The target is a glycosyltransferase family 2 protein from Enterobacteriaceae, possibly a single domain of it.

Target sequence: MNCKSLFITVSYNNIKATICYIHSWLELNDSETNILIVVDNSTEEDSLLKSMLEKYNHIHYVRQRSNKGYMSGCNFGLVYAKNILNVKPETIIYTNNDITFETSDLISQVVNIFKNDPEIAVVAPAVWDVNEKKELNPFMLNRPALKHFIIMKAIYSNFITAKIVDWISKHRPRKKKIIPVKGCELYAPHGSIFMLKGDWFYDDLPDDAYFLYGEEISIAERCLKMGKKVKMFPNIIIHHHSHSTTGASLSYFTYKAKKKAISYLLKQYEWK

Starting nanobody binder, numbered sequentially along the chain: EVQLVESGGGLVQAGGSLRLSCVASGITVETSLMAWYRQPPGNERDWVATIYEEYTFYADSVKGRFTVSRDNAKNTLYLQMNSLEPEDTATYYCWDVDHDIWGQGTLVTVSS

All structures and outcomes here are computed, so each verdict reflects a prediction rather than an experiment.

## Mutant 1: Y52F and Y55W

In the binder's CDR2, Tyr52 lies against target Lys16, Ile19 and Cys20, and Tyr55 against Cys20 and His23. With Y52F and Y55W together, predicted binding is much weaker. Trp55 adds a hydrogen bond to His23, but Phe52 loses Ile19, and binder Tyr37 loses its hydrogen bond to target Ser51. Neither change can be blamed alone, and the starting sequence remains the working design.

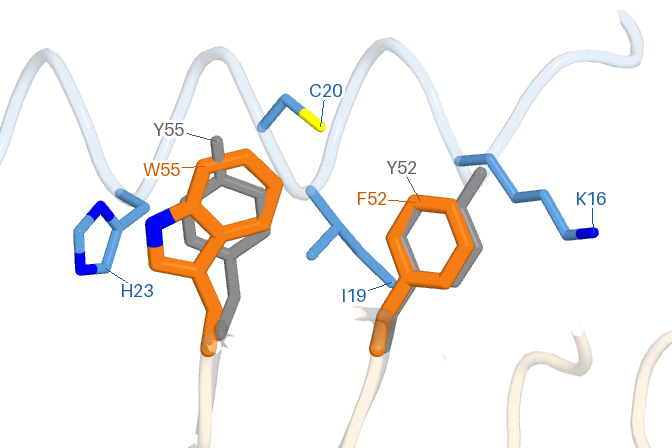
Y52F and Y55W near target Lys16, Ile19, Cys20 and His23, with old side chains gray, new ones orange and target residues blue. The close-ups each come from a single predicted structure, whose polar contacts are dashed; a bond that most other predictions lack is treated as absent in the text.

## Mutant 2: A59Q

Binder Ala59, in CDR2, only grazes target Lys55. A59Q is predicted to be advantageous and enters the working design. Glutamine rests against the lysine, probably because its longer side chain spans a gap that alanine leaves open.

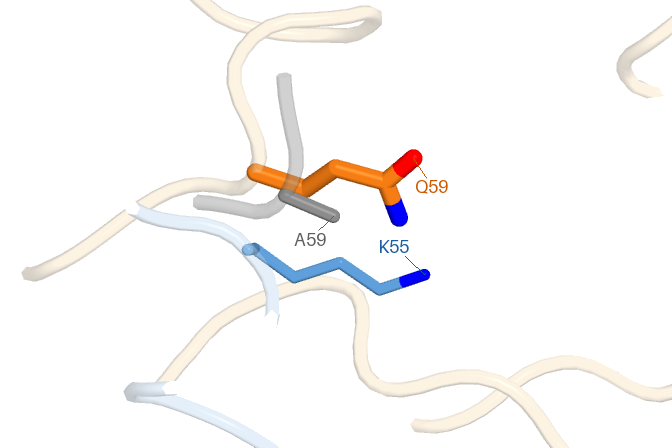
A59Q beside target Lys55.

## Mutant 3: L33H and Y55R

Binder Leu33, in CDR1, contacts target Ile15, Lys16 and Leu48, while Tyr55 covers Cys20 and His23. Combining L33H and Y55R sends computed binding sharply down, and the model cannot place the binder reliably. Both changes put more polar groups against partly nonpolar surfaces, but their effects cannot be separated here.

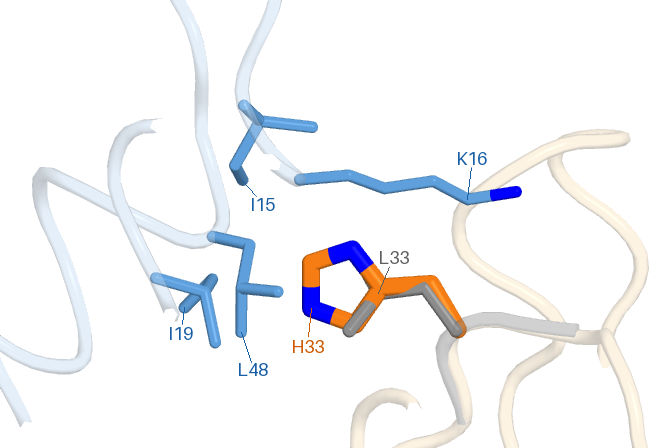
L33H laid onto the earlier design's pose, with target Ile15, Lys16, Ile19 and Leu48.

## Mutant 4: Y52R

Y52R replaces the binder ring that meets target Lys16, Ile19 and Cys20. The mutant is predicted to bind far worse. No dependable pose emerges, but a plausible cause is that arginine removes an aromatic surface and brings positive charge close to Lys16.

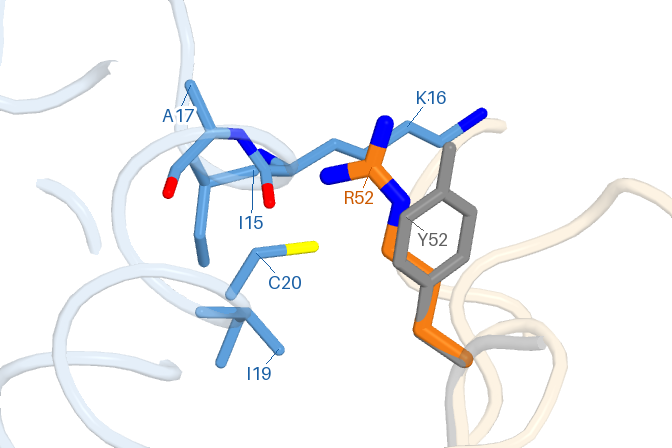
Y52R laid onto the earlier design's pose, with target Ile15, Lys16, Ala17, Ile19 and Cys20.

## Mutant 5: A35R

Binder Ala35, in CDR1, makes only glancing contact with target Leu48. A35R is predicted to be severely damaging, and the binder's position becomes uncertain. A long, charged side chain is probably hard to accommodate beside this hydrophobic residue.

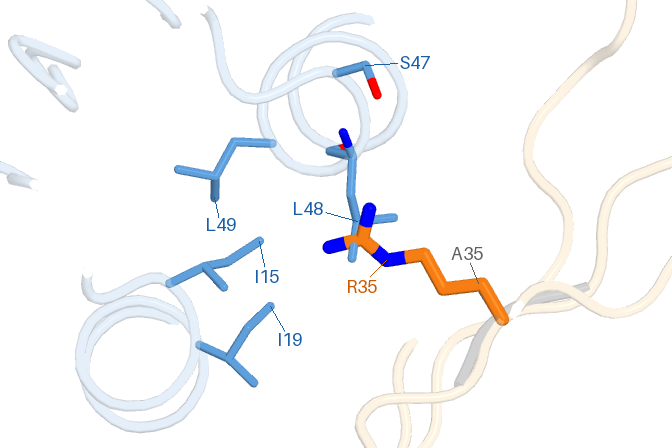
A35R laid onto the earlier design's pose, with target Ile15, Ile19, Ser47, Leu48 and Leu49.

## Mutant 6: Y52G

Y52G removes the binder side chain lying on target Lys16, Ile19 and Cys20. Predicted binding is much weaker. The binder shifts, and Gly52 makes no consistent contact, suggesting that a substantial side chain here helps seat CDR2 on the helix.

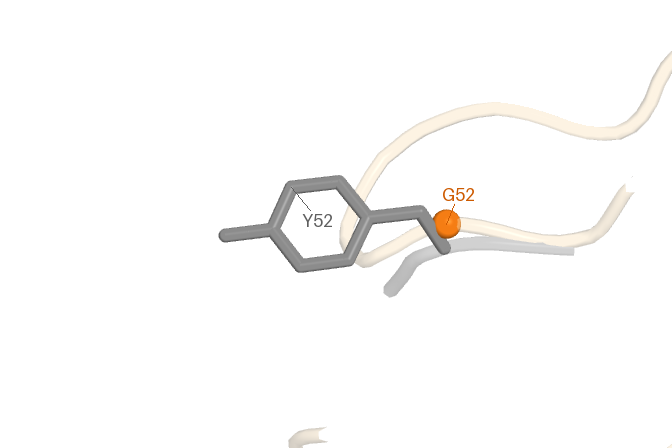
Y52G, with the old binder laid onto the new pose and no target residue close enough to draw.

## Mutant 7: D98T

In the binder's CDR3, Asp98 forms a salt bridge with target Lys16. With D98T, computed binding goes down steeply. Threonine only brushes the lysine and has no charge to pair with it, which likely explains the loss.

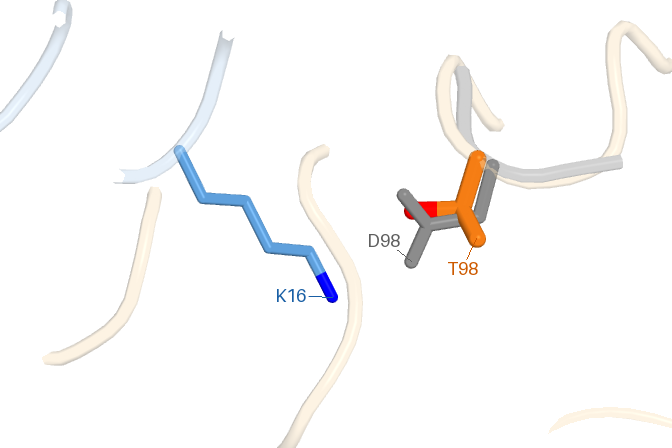
D98T beside target Lys16.

## Mutant 8: D98Y

D98Y puts an aromatic ring in place of the binder's acidic partner for target Lys16. This mutant is predicted to bind far worse. Tyr98 makes no lasting contact with the target. Since both a small and a large neutral residue fare badly, the negative charge appears to be what matters.

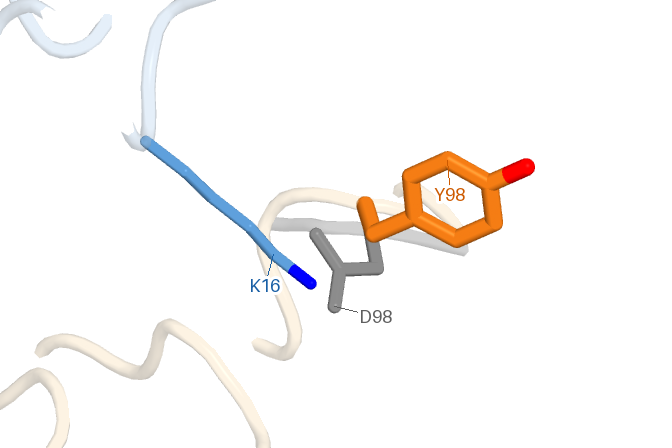
D98Y with target Lys16.

## Mutant 9: F57L

Binder Phe57, in CDR2, sits against target Ile19, Ile22, His23, Leu26 and Met52, a largely hydrophobic patch. With F57L, predicted binding is stronger, and the change joins A59Q in the working design.

Leucine keeps these contacts except Leu26, and the surrounding interface adjusts. Binder Trp47 now touches target Tyr56, and binder Tyr58 makes a backbone hydrogen bond to that same residue. Binder Leu33 trades target Ile15 for Ile19, which binder Tyr52 relinquishes. The smaller side chain may let the binder settle more snugly while still covering the patch.

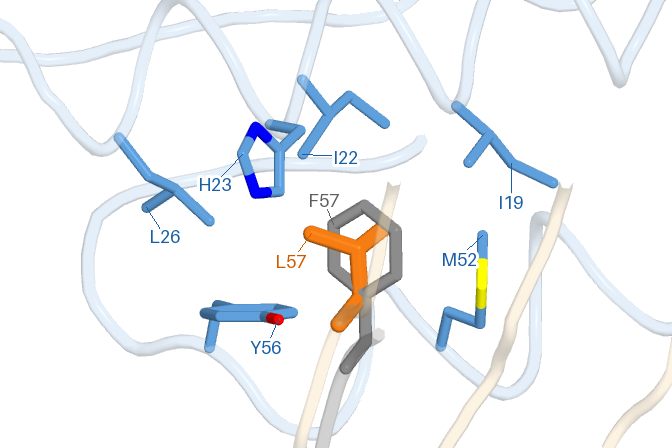
F57L among target Ile19, Ile22, His23, Leu26, Met52 and Tyr56.

## Mutant 10: Y55E and Q59N

Binder Tyr55 lies on target Cys20 and His23, and binder Gln59 on target Lys55. Together, Y55E and Q59N are predicted to be highly damaging. Both new residues keep their partners, and Glu55 even hydrogen bonds to His23, so the contacts do not explain the decline.

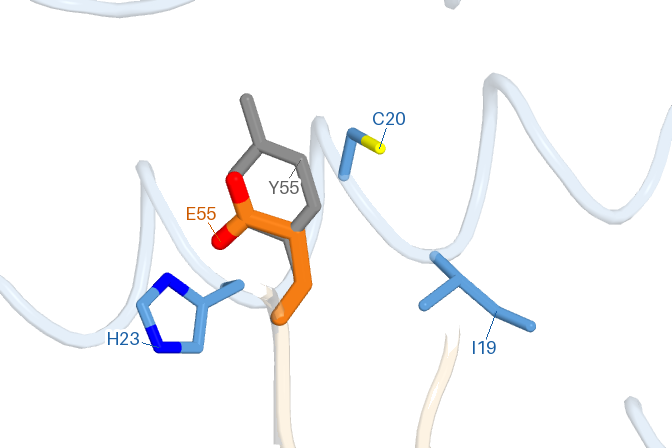
Y55E near target Ile19, Cys20 and His23.

## Mutant 11: S32A

Binder Ser32, in CDR1, has no regular contact with the target. S32A is predicted to be tolerated, with essentially no effect. Alanine is likewise out of contact, so the hydroxyl seems dispensable. The working design keeps serine.

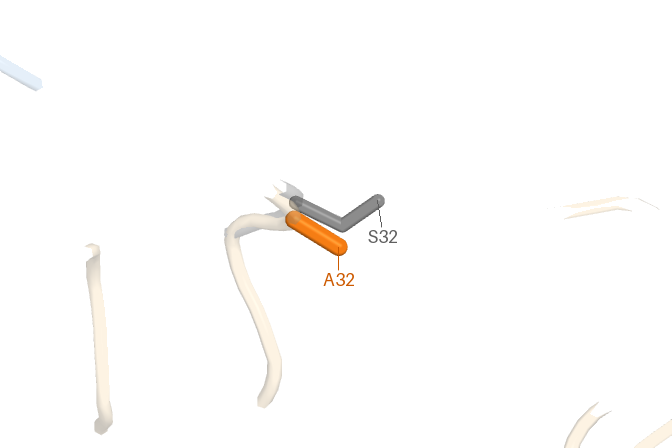
S32A, with no target residue close enough to draw.

## Mutant 12: A35L

A35L enlarges the binder alanine that grazes target Leu48. Computed binding stays about level, and the change is not kept.

Leu35 does pack against Leu48. Binder Thr50 also reaches target Ile19, and binder Thr56 makes a backbone hydrogen bond to His23. However, binder Leu33 loses Leu48, and binder Tyr37 and Trp47 no longer pack against target Ser51. The gains and losses seem to cancel: this position accepts nonpolar bulk better than arginine, but gains nothing from it.

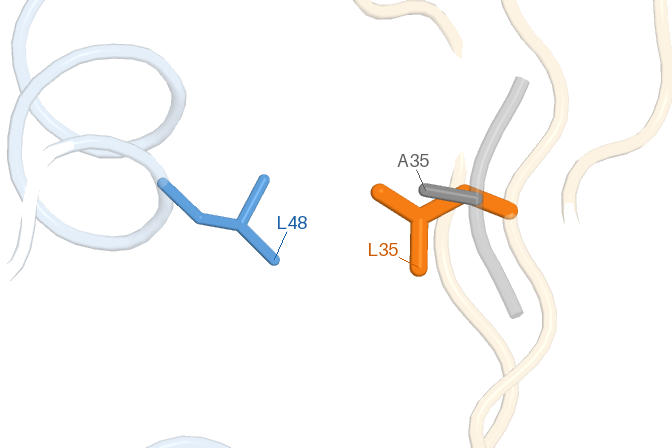
A35L beside target Leu48.

## Mutant 13: Y55E

Y55E alone replaces the binder ring covering target Cys20 and His23. The mutant is predicted to bind worse. Glutamate keeps both contacts and hydrogen bonds to His23, but apparently cannot substitute for the tyrosine's flat surface. The decline is smaller than in mutant 10, suggesting that shortening binder Gln59 to asparagine carries its own cost.

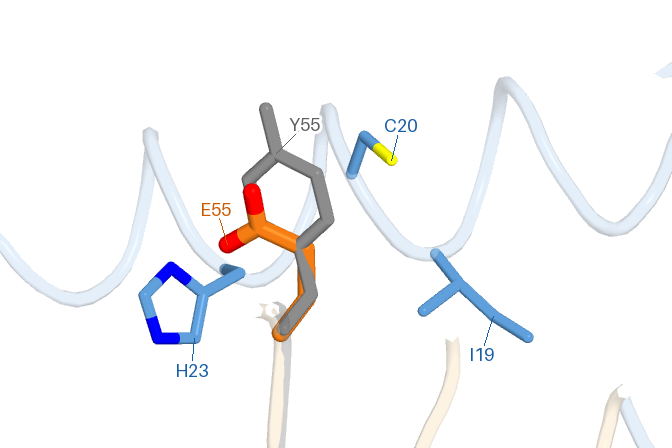
Y55E with target Ile19, Cys20 and His23.

## Mutant 14: Y55R

Y55R alone places a positive side chain where binder Tyr55 meets target Cys20 and His23. Predicted binding is far weaker. Arginine leaves those residues for a salt bridge with target Glu27, and the pose shifts. Binder Tyr37, Trp47 and Thr50 find new contacts, but Tyr37 loses target Ser51 and binder Leu33 loses target Leu48. The new charge pair seems to come at the expense of the overall fit. This change alone is enough for a large loss, so mutant 3 says little about L33H.

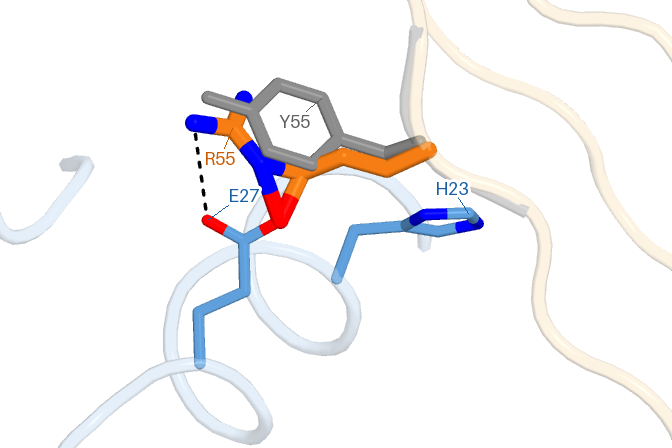
Y55R, with the old binder laid onto the new pose, near target His23 and Glu27.

## Mutant 15: T28S

Binder Thr28, in CDR1, does not consistently reach the target. T28S leaves predicted binding essentially unchanged. Serine makes no steady contact either, as expected for a position outside the interface, and threonine stays.

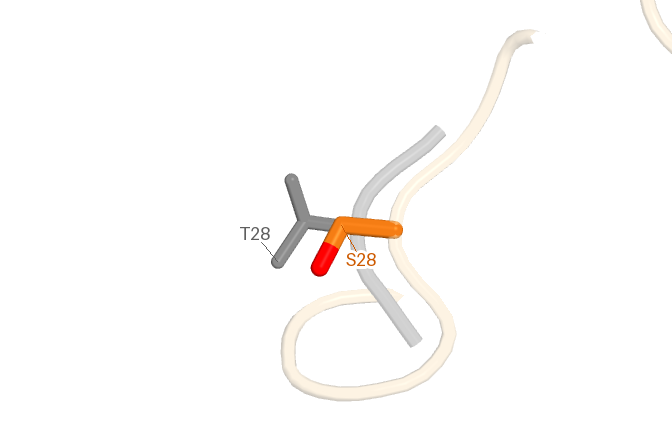
T28S, with no target residue close enough to draw.

## Mutant 16: L57W

Binder Leu57 contacts target Ile19, Ile22, His23 and Met52. With L57W, computed binding goes down markedly. Tryptophan retains only Ile19 and Met52. Although binder Leu33 regains target Ile15, binder Tyr37 loses Ser51 and binder Asp46 loses its salt bridge to target Lys55. The order of leucine, then phenylalanine, then tryptophan suggests limited room, with an oversized ring disturbing distant contacts.

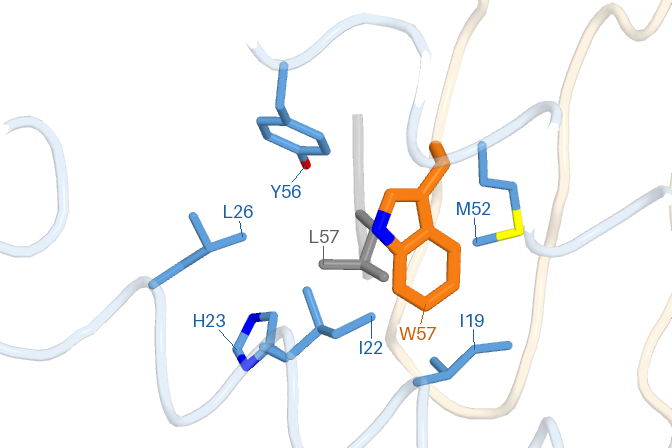
L57W among target Ile19, Ile22, His23, Leu26, Met52 and Tyr56.

## Mutant 17: Y52W and T56I

Binder Tyr52 now contacts target Lys16 and Cys20, while binder Thr56, also in CDR2, just brushes His23. With Y52W and T56I, the mutant is predicted to bind better, and both changes are kept. Trp52 touches only Lys16, and Ile56 still barely reaches His23, so the contacts offer no clear explanation. The broad indole may suit the lysine's aliphatic chain, but neither change is tested alone.

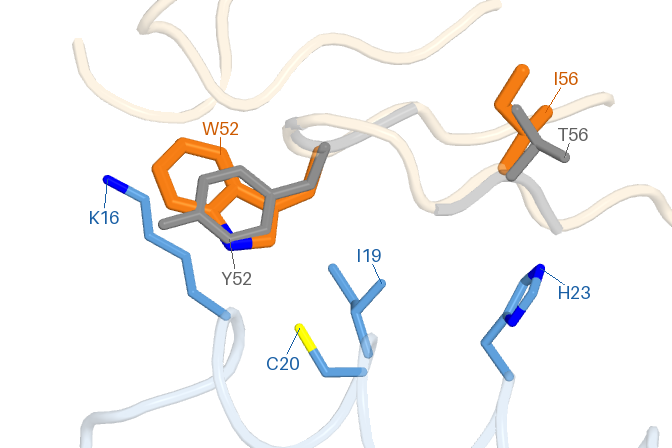
Y52W and T56I near target Lys16, Ile19, Cys20 and His23.

## The resulting design

The best design carries Y52W, T56I, F57L and A59Q. It is predicted to bind far better than the starting nanobody, with a confidently modelled interface.

Final sequence: EVQLVESGGGLVQAGGSLRLSCVASGITVETSLMAWYRQPPGNERDWVATIWEEYILYQDSVKGRFTVSRDNAKNTLYLQMNSLEPEDTATYYCWDVDHDIWGQGTLVTVSS

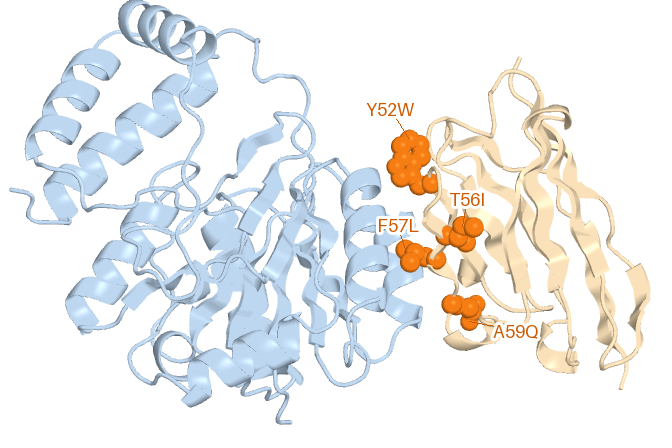
The final complex, with the target pale blue, the binder pale orange and side chains that differ from the start as orange spheres.

## What this target wants

The predictions favor a binder that covers a mostly helical, hydrophobic surface and pairs acids with its lysines. At the target patch of Ile19, Ile22, His23 and Met52, binder position 57 does best with a medium-sized nonpolar residue, leucine. Target Lys16 favors aspartate at binder position 98 and a large aromatic at 52, where tryptophan does well in combination with Ile56. Tyrosine at binder position 55 is the best option tried over target Cys20 and His23, and glutamine at 59 suits target Lys55.

Other binder contacts persist without being tested individually. Leu33, Trp95 and Val97 surround target Leu48, and Thr50 meets Met52. In the framework, Tyr37 hydrogen bonds to target Ser51, Asp46 pairs with Lys55, and Trp47 spans Ser51, Met52, Lys55 and Tyr56.

The predictions argue against arginine at binder positions 35, 52 and 55, glycine at 52, glutamate at 55, tryptophan at 57 and losing the acid at 98. Small changes at 28 and 32 make little difference. A new hydrogen bond or salt bridge is not in itself a gain, particularly when the packing around it suffers.